# Interface chemistry of a nanobody series against an Algoriphagus dehydrogenase

The site on this Algoriphagus dehydrogenase posed a problem of mixed chemistry. Its strands, loops and helical turns set basic, acidic and nonpolar side chains close together. A binder covering such a surface must displace water while leaving the buried polar groups with partners.

A 115-residue nanobody (VHH) was varied against this site, and each design was made from and compared with the best so far, termed the current lead. All structures and binding outcomes were computed, and none was measured.

Target sequence: MKYLIVFFMMALMAVPEGKSQTSNDRELISKTVQLYFDGMMQRDKAKLRQAFIPEARLIGYRGEDFTLTTFDTWAEATTKGEPRNPAVHKNEIVSIRVQGNAASVETELYWPGIYYYDFLTLMKIDGVWKIVNKSWSEKLL

Starting nanobody: QLQLVESGGGLVQAGGSMRLSCAASRNISGFLMGWHRQAPGKQRELVAKIYGKQTYYADSVKGRFTISRDNTKNTVYLQMNSLKVEDTAVYYCAAEDPRKDKTYWGQGTQVTVSS

This is the structural model for those sequences.
Amino acid sequence: MKYLIVFFMMALMAVPEGKSQTSNDRELISKTVQLYFDGMMQRDKAKLRQAFIPEARLIGYRGEDFTLTTFDTWAEATTKGEPRNPAVHKNEIVSIRVQGNAASVETELYWPGIYYYDFLTLMKIDGVWKIVNKSWSEKLL
Amino acid sequence: QLQLVESGGGLVQAGGSMRLSCAASRNISGFLMGWHRQAPGKQRELVAKIYGKQTYYADSVKGRFTISRDNTKNTVYLQMNSLKVEDTAVYYCAAEDPRKDKTYWGQGTQVTVSS
């Protein structure tokens, strides 16, 4: 019984040829970043809470103001209002870098009248990739 | 919850100058502030906007108009130089928080440029 369980577990842990742990991690990170995009676009705090740790900080300039914003304050602000129109918003992943349980992601957001470039830091926590910090830059379009 | 009040409009001769002011009811330092205008029978159009240190101007006004702000007075300005008859419009101040996708508008101030 003990050896049968070990044999079965080893067979279930086989990774198909053509996918590595780093490749699987990149796919999982992309899904976390998509929750970030969808949470903002749909005004969905639950999706943002799935993507971020509750201790996350959002640090950057808003206009002339250098701000440090808690996740809860930021999520409340960005989820107020009507869902954003996907025909005039474009959100893209520019790059993903993974090293062990840490990652960085760069994103571009083309929104009406303004462009954002994000730097997201992620950690794998209890098997789940979470955003732990965001910084960004802004450009008028 | 954010109120904007324009002032400084009126009648001016072509080639003249005028400064519009937009007083905000609270701190505007984190807002995208702008001036729009609407001539009779035309759609409202963006004239200028300011966010942080960045500015934008419509091609029709570039080099003649200057947007600025004084955050200590919660006020945005539009300096209009070398005015033309086609600048005649109602000018509206706008404030936008990009995170909230919400735009606040003033009631407008009439600018009339006579030849």

Residues are numbered sequentially along each chain rather than by an antibody scheme. All mutations were in the binder, whose binding loops are called CDR1, CDR2 and CDR3.

## 1. G52Q and K53G

By the model's reckoning, the G52Q and K53G variant was a weaker binder than the starting design, which remained the current lead. The mutations moved a flexible glycine one place along CDR2, added an amide and removed a positive charge. Neither this design nor the start could be placed reliably on the target, so contacts offered no explanation.

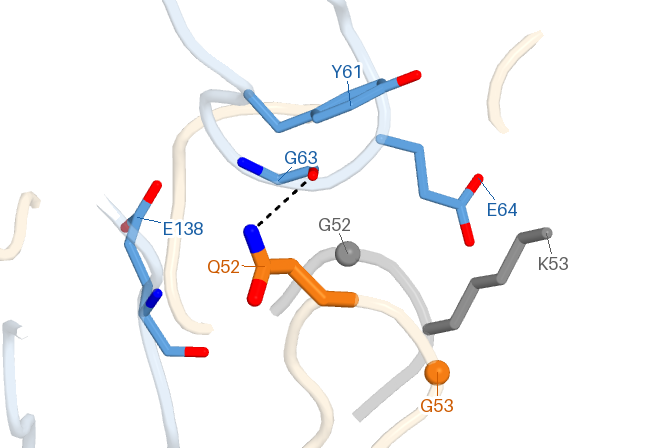
G52Q and K53G near target Y61, G63, E64 and E138, with old side chains in gray, new ones in orange and target residues in blue. Only one of the repeated predictions is pictured each time, with dashes for its possible hydrogen bonds; the text follows the consensus of the predictions, so the two can differ.

## 2. K53R

On this prediction, K53R would make binding weaker, and it was not kept. Arginine preserved the positive charge in CDR2 but replaced a compact amine with a broad, flat guanidinium group. Charge alone therefore seemed not to define this position, although the binding geometry remained uncertain.

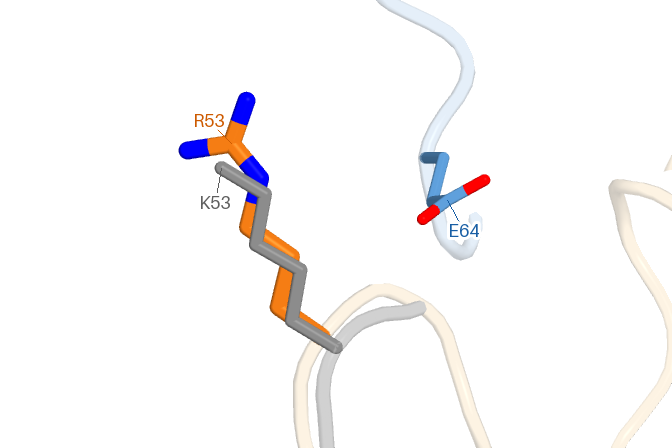
K53R beside target E64.

## 3. Q54G and P98L

Together, Q54G and P98L were predicted to render the binder less potent at binding the target, and the current lead stood. Introducing glycine in CDR2 and removing proline from CDR3 could each have loosened a loop. Without a dependable model of the complex, this remained conjecture, and neither mutation could be singled out.

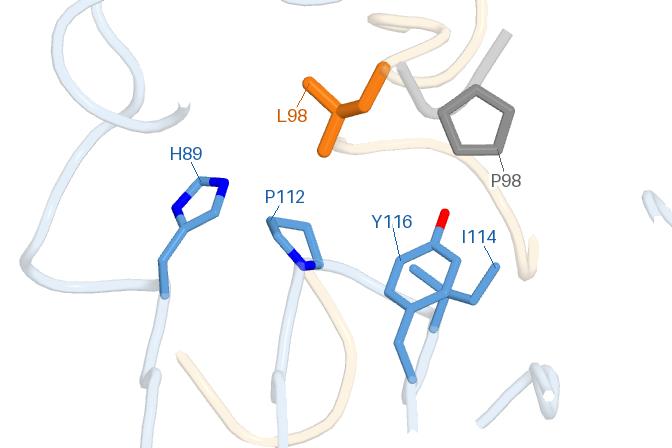
P98L among target H89, P112, I114 and Y116.

## 4. Y51F and R99E

With Y51F and R99E, the modelled complex seemed more loosely bound, and the pair was set aside. One mutation removed a hydroxyl from CDR2, while the other reversed a charge in CDR3. Their effects could not be separated, and the nanobody's orientation was still unresolved.

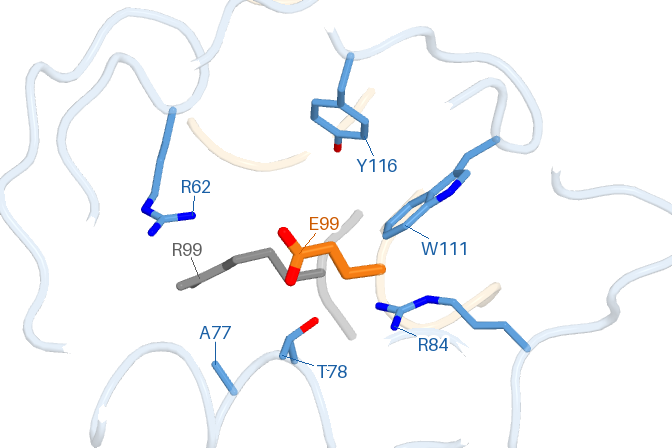
R99E with target R62, A77, T78 and R84.

## 5. Y51S

The model rated the Y51S variant a weaker binder than the current lead, which was retained. Serine kept a hydroxyl at this CDR2 position but lacked the ring that carried it outward. The result suggested that reach or aromatic surface mattered, though no trustworthy contacts were available to show how.

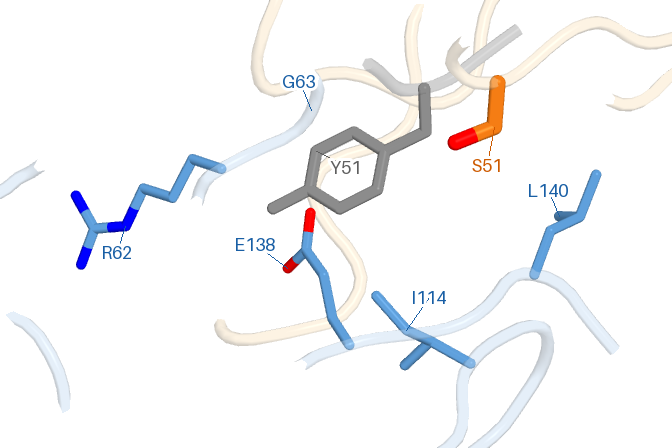
Y51S near target G63, I114, E138 and L140.

## 6. R99G and D101G

R99G and D101G in combination were expected to make binding weaker, so the start remained the current lead. Oppositely charged CDR3 side chains were removed at once, and the glycines may have made the loop costlier to order. The placement was again too uncertain to tie the loss to any contact.

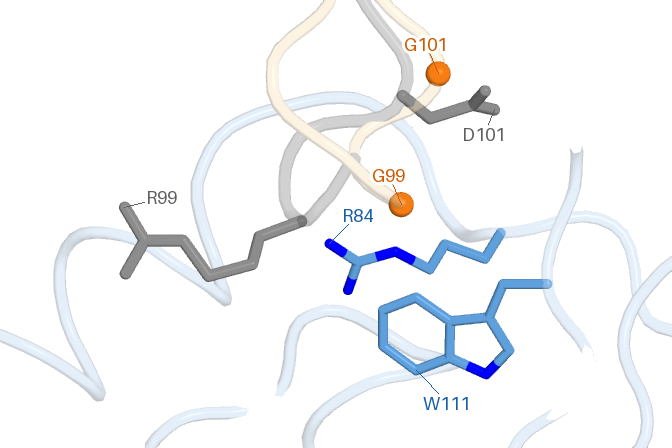
R99G and D101G near target R84 and W111, with the old binder laid onto the new pose.

## 7. Y56I

In the calculation, Y56I rendered the binder more potent at binding the target, and this design became the current lead. The nanobody now adopted a well-defined position, with I56 of CDR2 resting against target L140 and L141. A compact, branched hydrocarbon plausibly suited these leucines better than a large ring with a polar tip, although the preceding model was too uncertain for a direct comparison.

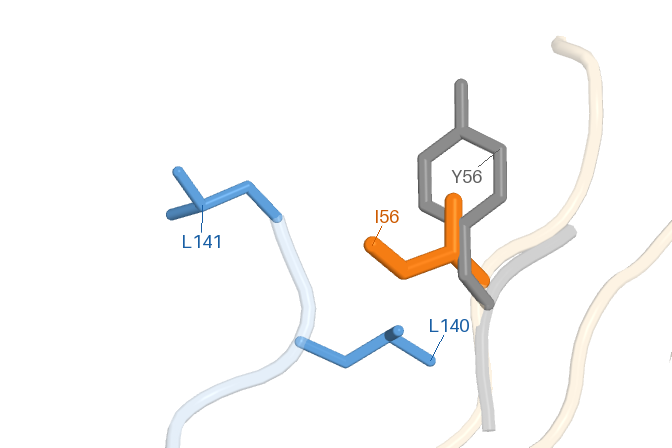
Y56I beside target L140 and L141.

## 8. R99M

With R99M, the predicted complex seemed more tightly bound, and the mutation was carried forward. In CDR3, R99 had lain against target R62, bringing like charges together. M99 instead met target A77 and T78 on a helix, while preserving the backbone hydrogen bonds to target R43 and R84.

Relief of repulsion was a likely contributor. Elsewhere, binder L32 gained contact with target G113 and I114, and the backbone of binder P98 formed a hydrogen bond to target R84.

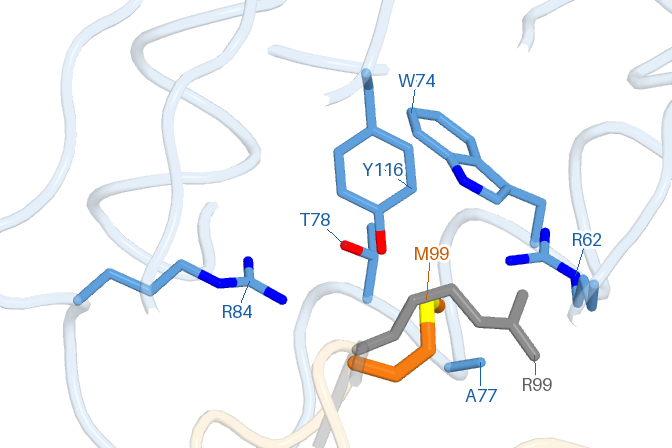
R99M with target R62, A77, T78 and R84.

## 9. Y51F

By the model's estimate, the Y51F variant was a weaker binder than the current lead, and it was dropped. Y51 had nestled against target G63, I114, E138 and L140, with hydrogen bonds to E138 and the backbone of G63. Phenylalanine kept the packing but lost the hydrogen bonding. The hydroxyl thus appeared to contribute beyond the ring itself, probably by satisfying polar groups at the interface.

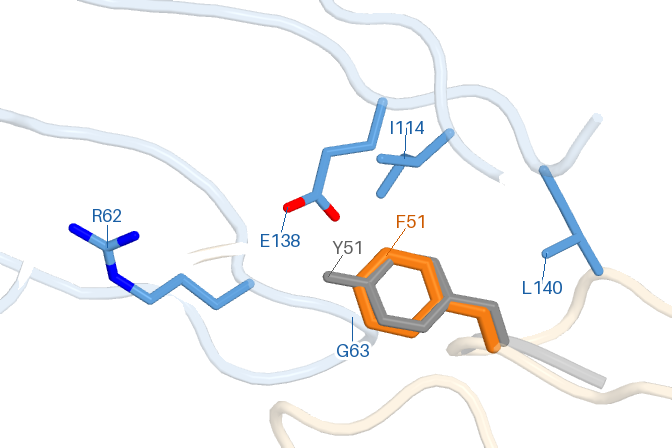
Y51F among target G63, I114, E138 and L140.

## 10. I56Y

On this prediction, the reversion I56Y would make binding much weaker, so isoleucine stayed. Whereas I56 had fitted against target L140 and L141, tyrosine only grazed L140. Binder L32 also lost contact with target G113 and I114, and a new hydrogen bond from binder K49 to the target G113 backbone evidently did not compensate. Together with design 7, this suggested that shape mattered more than bulk here.

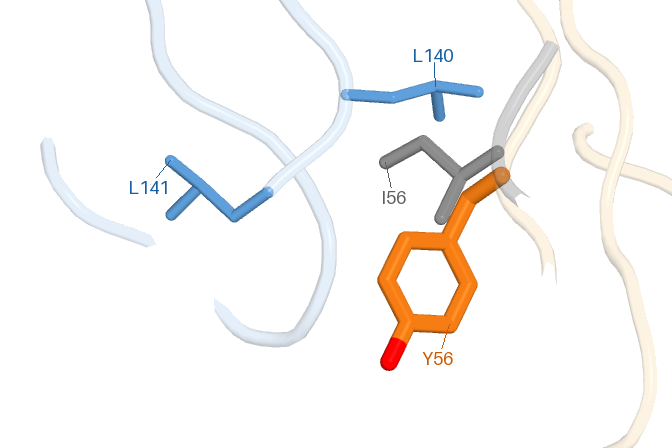
I56Y next to target L140 and L141.

## 11. D101E

D101E was predicted to render the binder more potent at binding the target, and it joined the current lead. In CDR3, D101 had made only glancing contact with target R43, R84, N85, H89 and P112. E101 lay against target R84 and H89, forming a salt bridge with the arginine and a hydrogen bond with the histidine.

The extra methylene apparently brought the same charge within reach of its partners. The gain came even though binder L32 lost its packing with target G113 and I114, and binder P98 its backbone hydrogen bond to target R84.

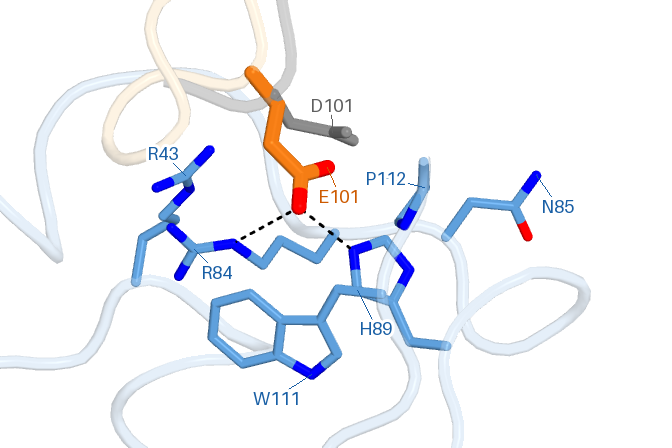
D101E near target R43, R84, H89 and P112.

## 12. Y51G

With Y51G, the computed complex seemed far more loosely bound, and tyrosine was retained. Glycine gave up the ring's packing and the hydrogen bonds to target G63 and E138, leaving only a faint contact with target L140. Binder Q54 also lost its hydrogen bond to the target E138 backbone, suggesting that Y51 helped to position its CDR2 neighbours. Renewed contact between binder L32 and target I114 did not offset these losses.

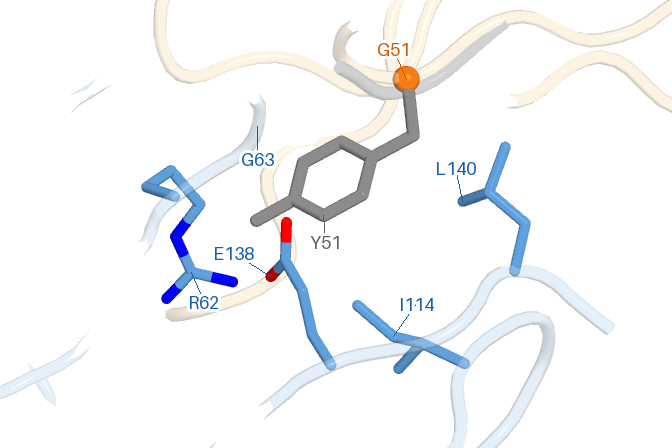
Y51G with target G63, I114, E138 and L140.

## 13. Y51T

The model judged the Y51T variant a much weaker binder than the current lead, which was unchanged. Threonine still hydrogen-bonded to target E138 and touched L140, but no longer reached G63 or I114.

The surrounding interface also shifted. Binder L32 moved from target L140 to I114, and binder K49 switched its hydrogen bond from the backbone of target L141 to that of G113. Binder P98 gained packing with target R62, while binder E101 lost packing with target H89. A hydroxyl on a short side chain appeared to be a poor substitute for tyrosine.

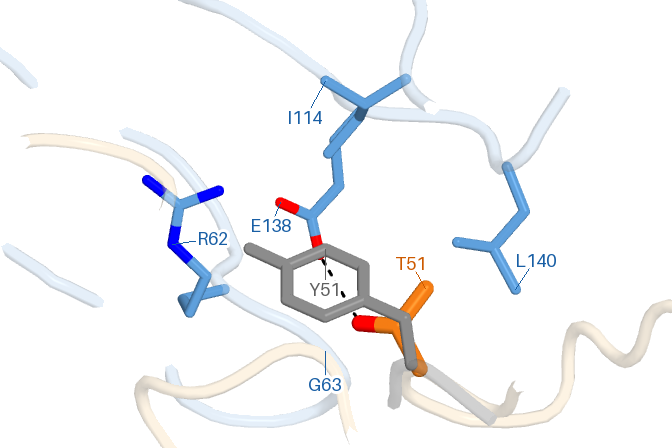
Y51T near target R62, G63, I114, E138 and L140.

## 14. M99E

M99E was expected to leave binding about the same, and methionine was kept. Glutamate exchanged the packing against target A77 and T78 for a salt bridge with target R62, while the backbone hydrogen bonds to target R43 and R84 persisted. Binder L32 also regained target G113 and I114. Because neutral and acidic residues performed alike, the benefit in design 8 may have owed more to removing arginine than to anything unique about methionine.

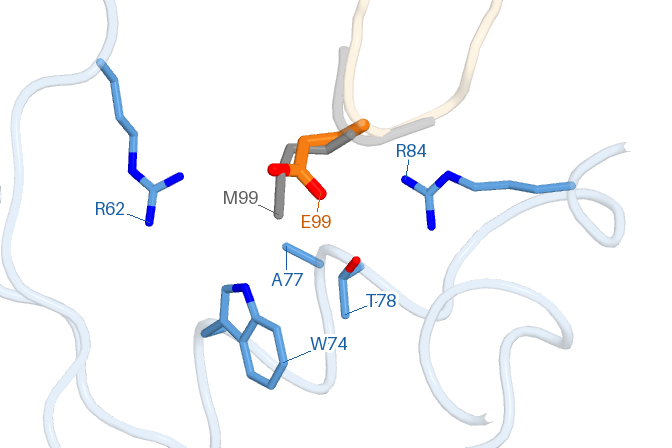
M99E among target R62, A77, T78 and R84.

## 15. K100W

In the model, K100W left the binder about equally potent at binding the target, and it was not adopted. Both residues at this CDR3 position hydrogen-bonded through their backbone to target R43. Tryptophan added contact with target K80, and binder M99 now reached target W74. These additions brought no clear advantage, for reasons the contacts did not reveal.

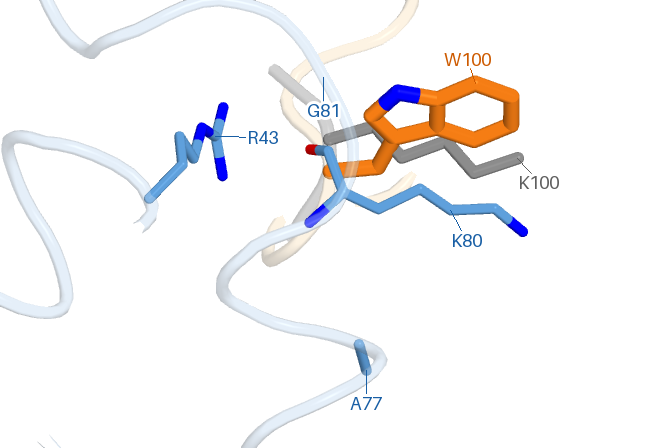
K100W beside target R43, A77, K80 and G81.

## 16. E96F and K100L

With E96F and K100L, the modelled complex seemed more tightly bound, and both CDR3 mutations entered the current lead. E96 had scarcely reached target P112, whereas F96 lay against it, a pairing common between aromatic rings and proline. L100 kept the backbone hydrogen bond to target R43 and added packing with target K80. Binder L32 also engaged target G113 and I114, and binder P98 met the same isoleucine.

Replacing charged groups with nonpolar surface may have improved the fit. Neither mutation was tested alone, however, and contact with target K80 had not been sufficient in design 15.

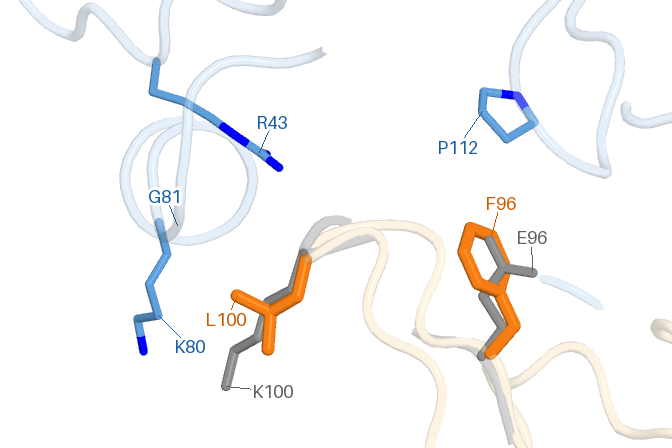
E96F and K100L with target R43, K80, G81 and P112.

## 17. K49R and E101D

By the model's reckoning, the K49R and E101D variant was a weaker binder than the current lead, and neither mutation was kept. In CDR2, R49 reproduced the lysine's contact with target L140 and its hydrogen bond to the target L141 backbone. D101 still touched target R84 but lost the salt bridge, the hydrogen bond to target H89 and the packing with target P112. Binder P98 traded contact with target I114 for a backbone hydrogen bond to target R84.

These changes were consistent with the need for reach inferred in design 11, although a cost from K49R could not be excluded.

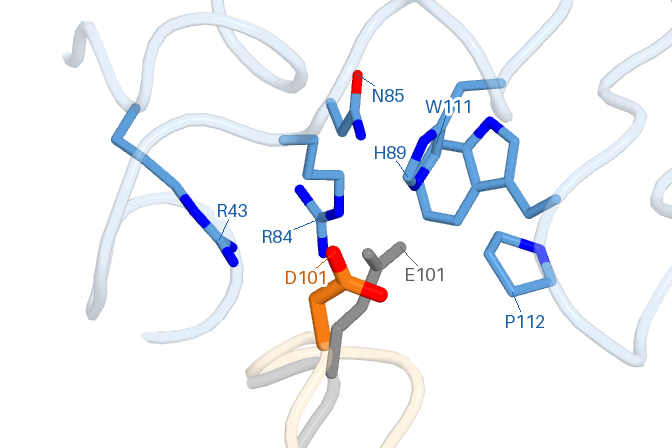
E101D near target R84, H89 and P112.

## The top-ranked design and the preferences of the site

Design 16 ranked highest overall, carrying Y56I, E96F, R99M, K100L and D101E. It was predicted to bind far better than the start, and its interface was modelled with confidence.

Final nanobody: QLQLVESGGGLVQAGGSMRLSCAASRNISGFLMGWHRQAPGKQRELVAKIYGKQTIYADSVKGRFTISRDNTKNTVYLQMNSLKVEDTAVYYCAAFDPMLEKTYWGQGTQVTVSS

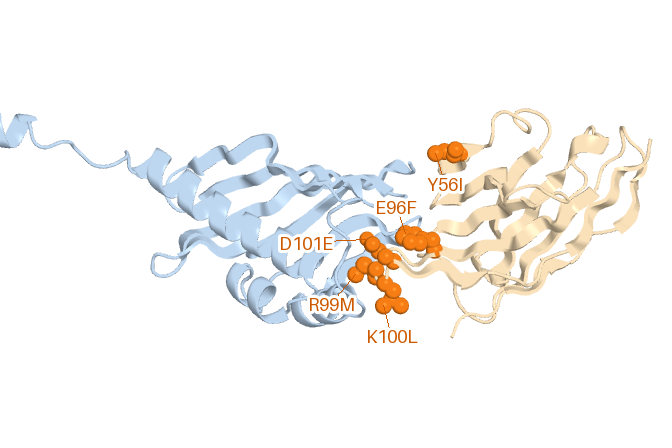
The whole final complex, with the target in pale blue, the binder in pale orange and side chains that differ from the start as orange spheres.

In CDR2, the predictions favored tyrosine at binder position 51, with its ring against target I114 and L140 and hydrogen bonds to G63 and E138. At position 56 they favored the branched, aliphatic isoleucine against target L140 and L141. Binder K49 and Q54 hydrogen-bonded to the backbone of this terminal stretch. Further contacts joined binder L32 to target G113, I114 and L140, binder S29 to target D65, and binder K53 and framework N71 to target E64.

In CDR3, the predictions favored glutamate at position 101, long enough to engage target R84 and H89, and either methionine or glutamate at 99. Nonpolar F96 and L100 were favored as a pair, against target P112 and K80 respectively. The binder backbone at 99 and 100 hydrogen-bonded to target R43, and at 99 also to R84.

The models argued against a positive charge at binder position 99 beside target R62, tyrosine at 56, a shorter acid at 101, and loss of either the ring or the hydroxyl at 51.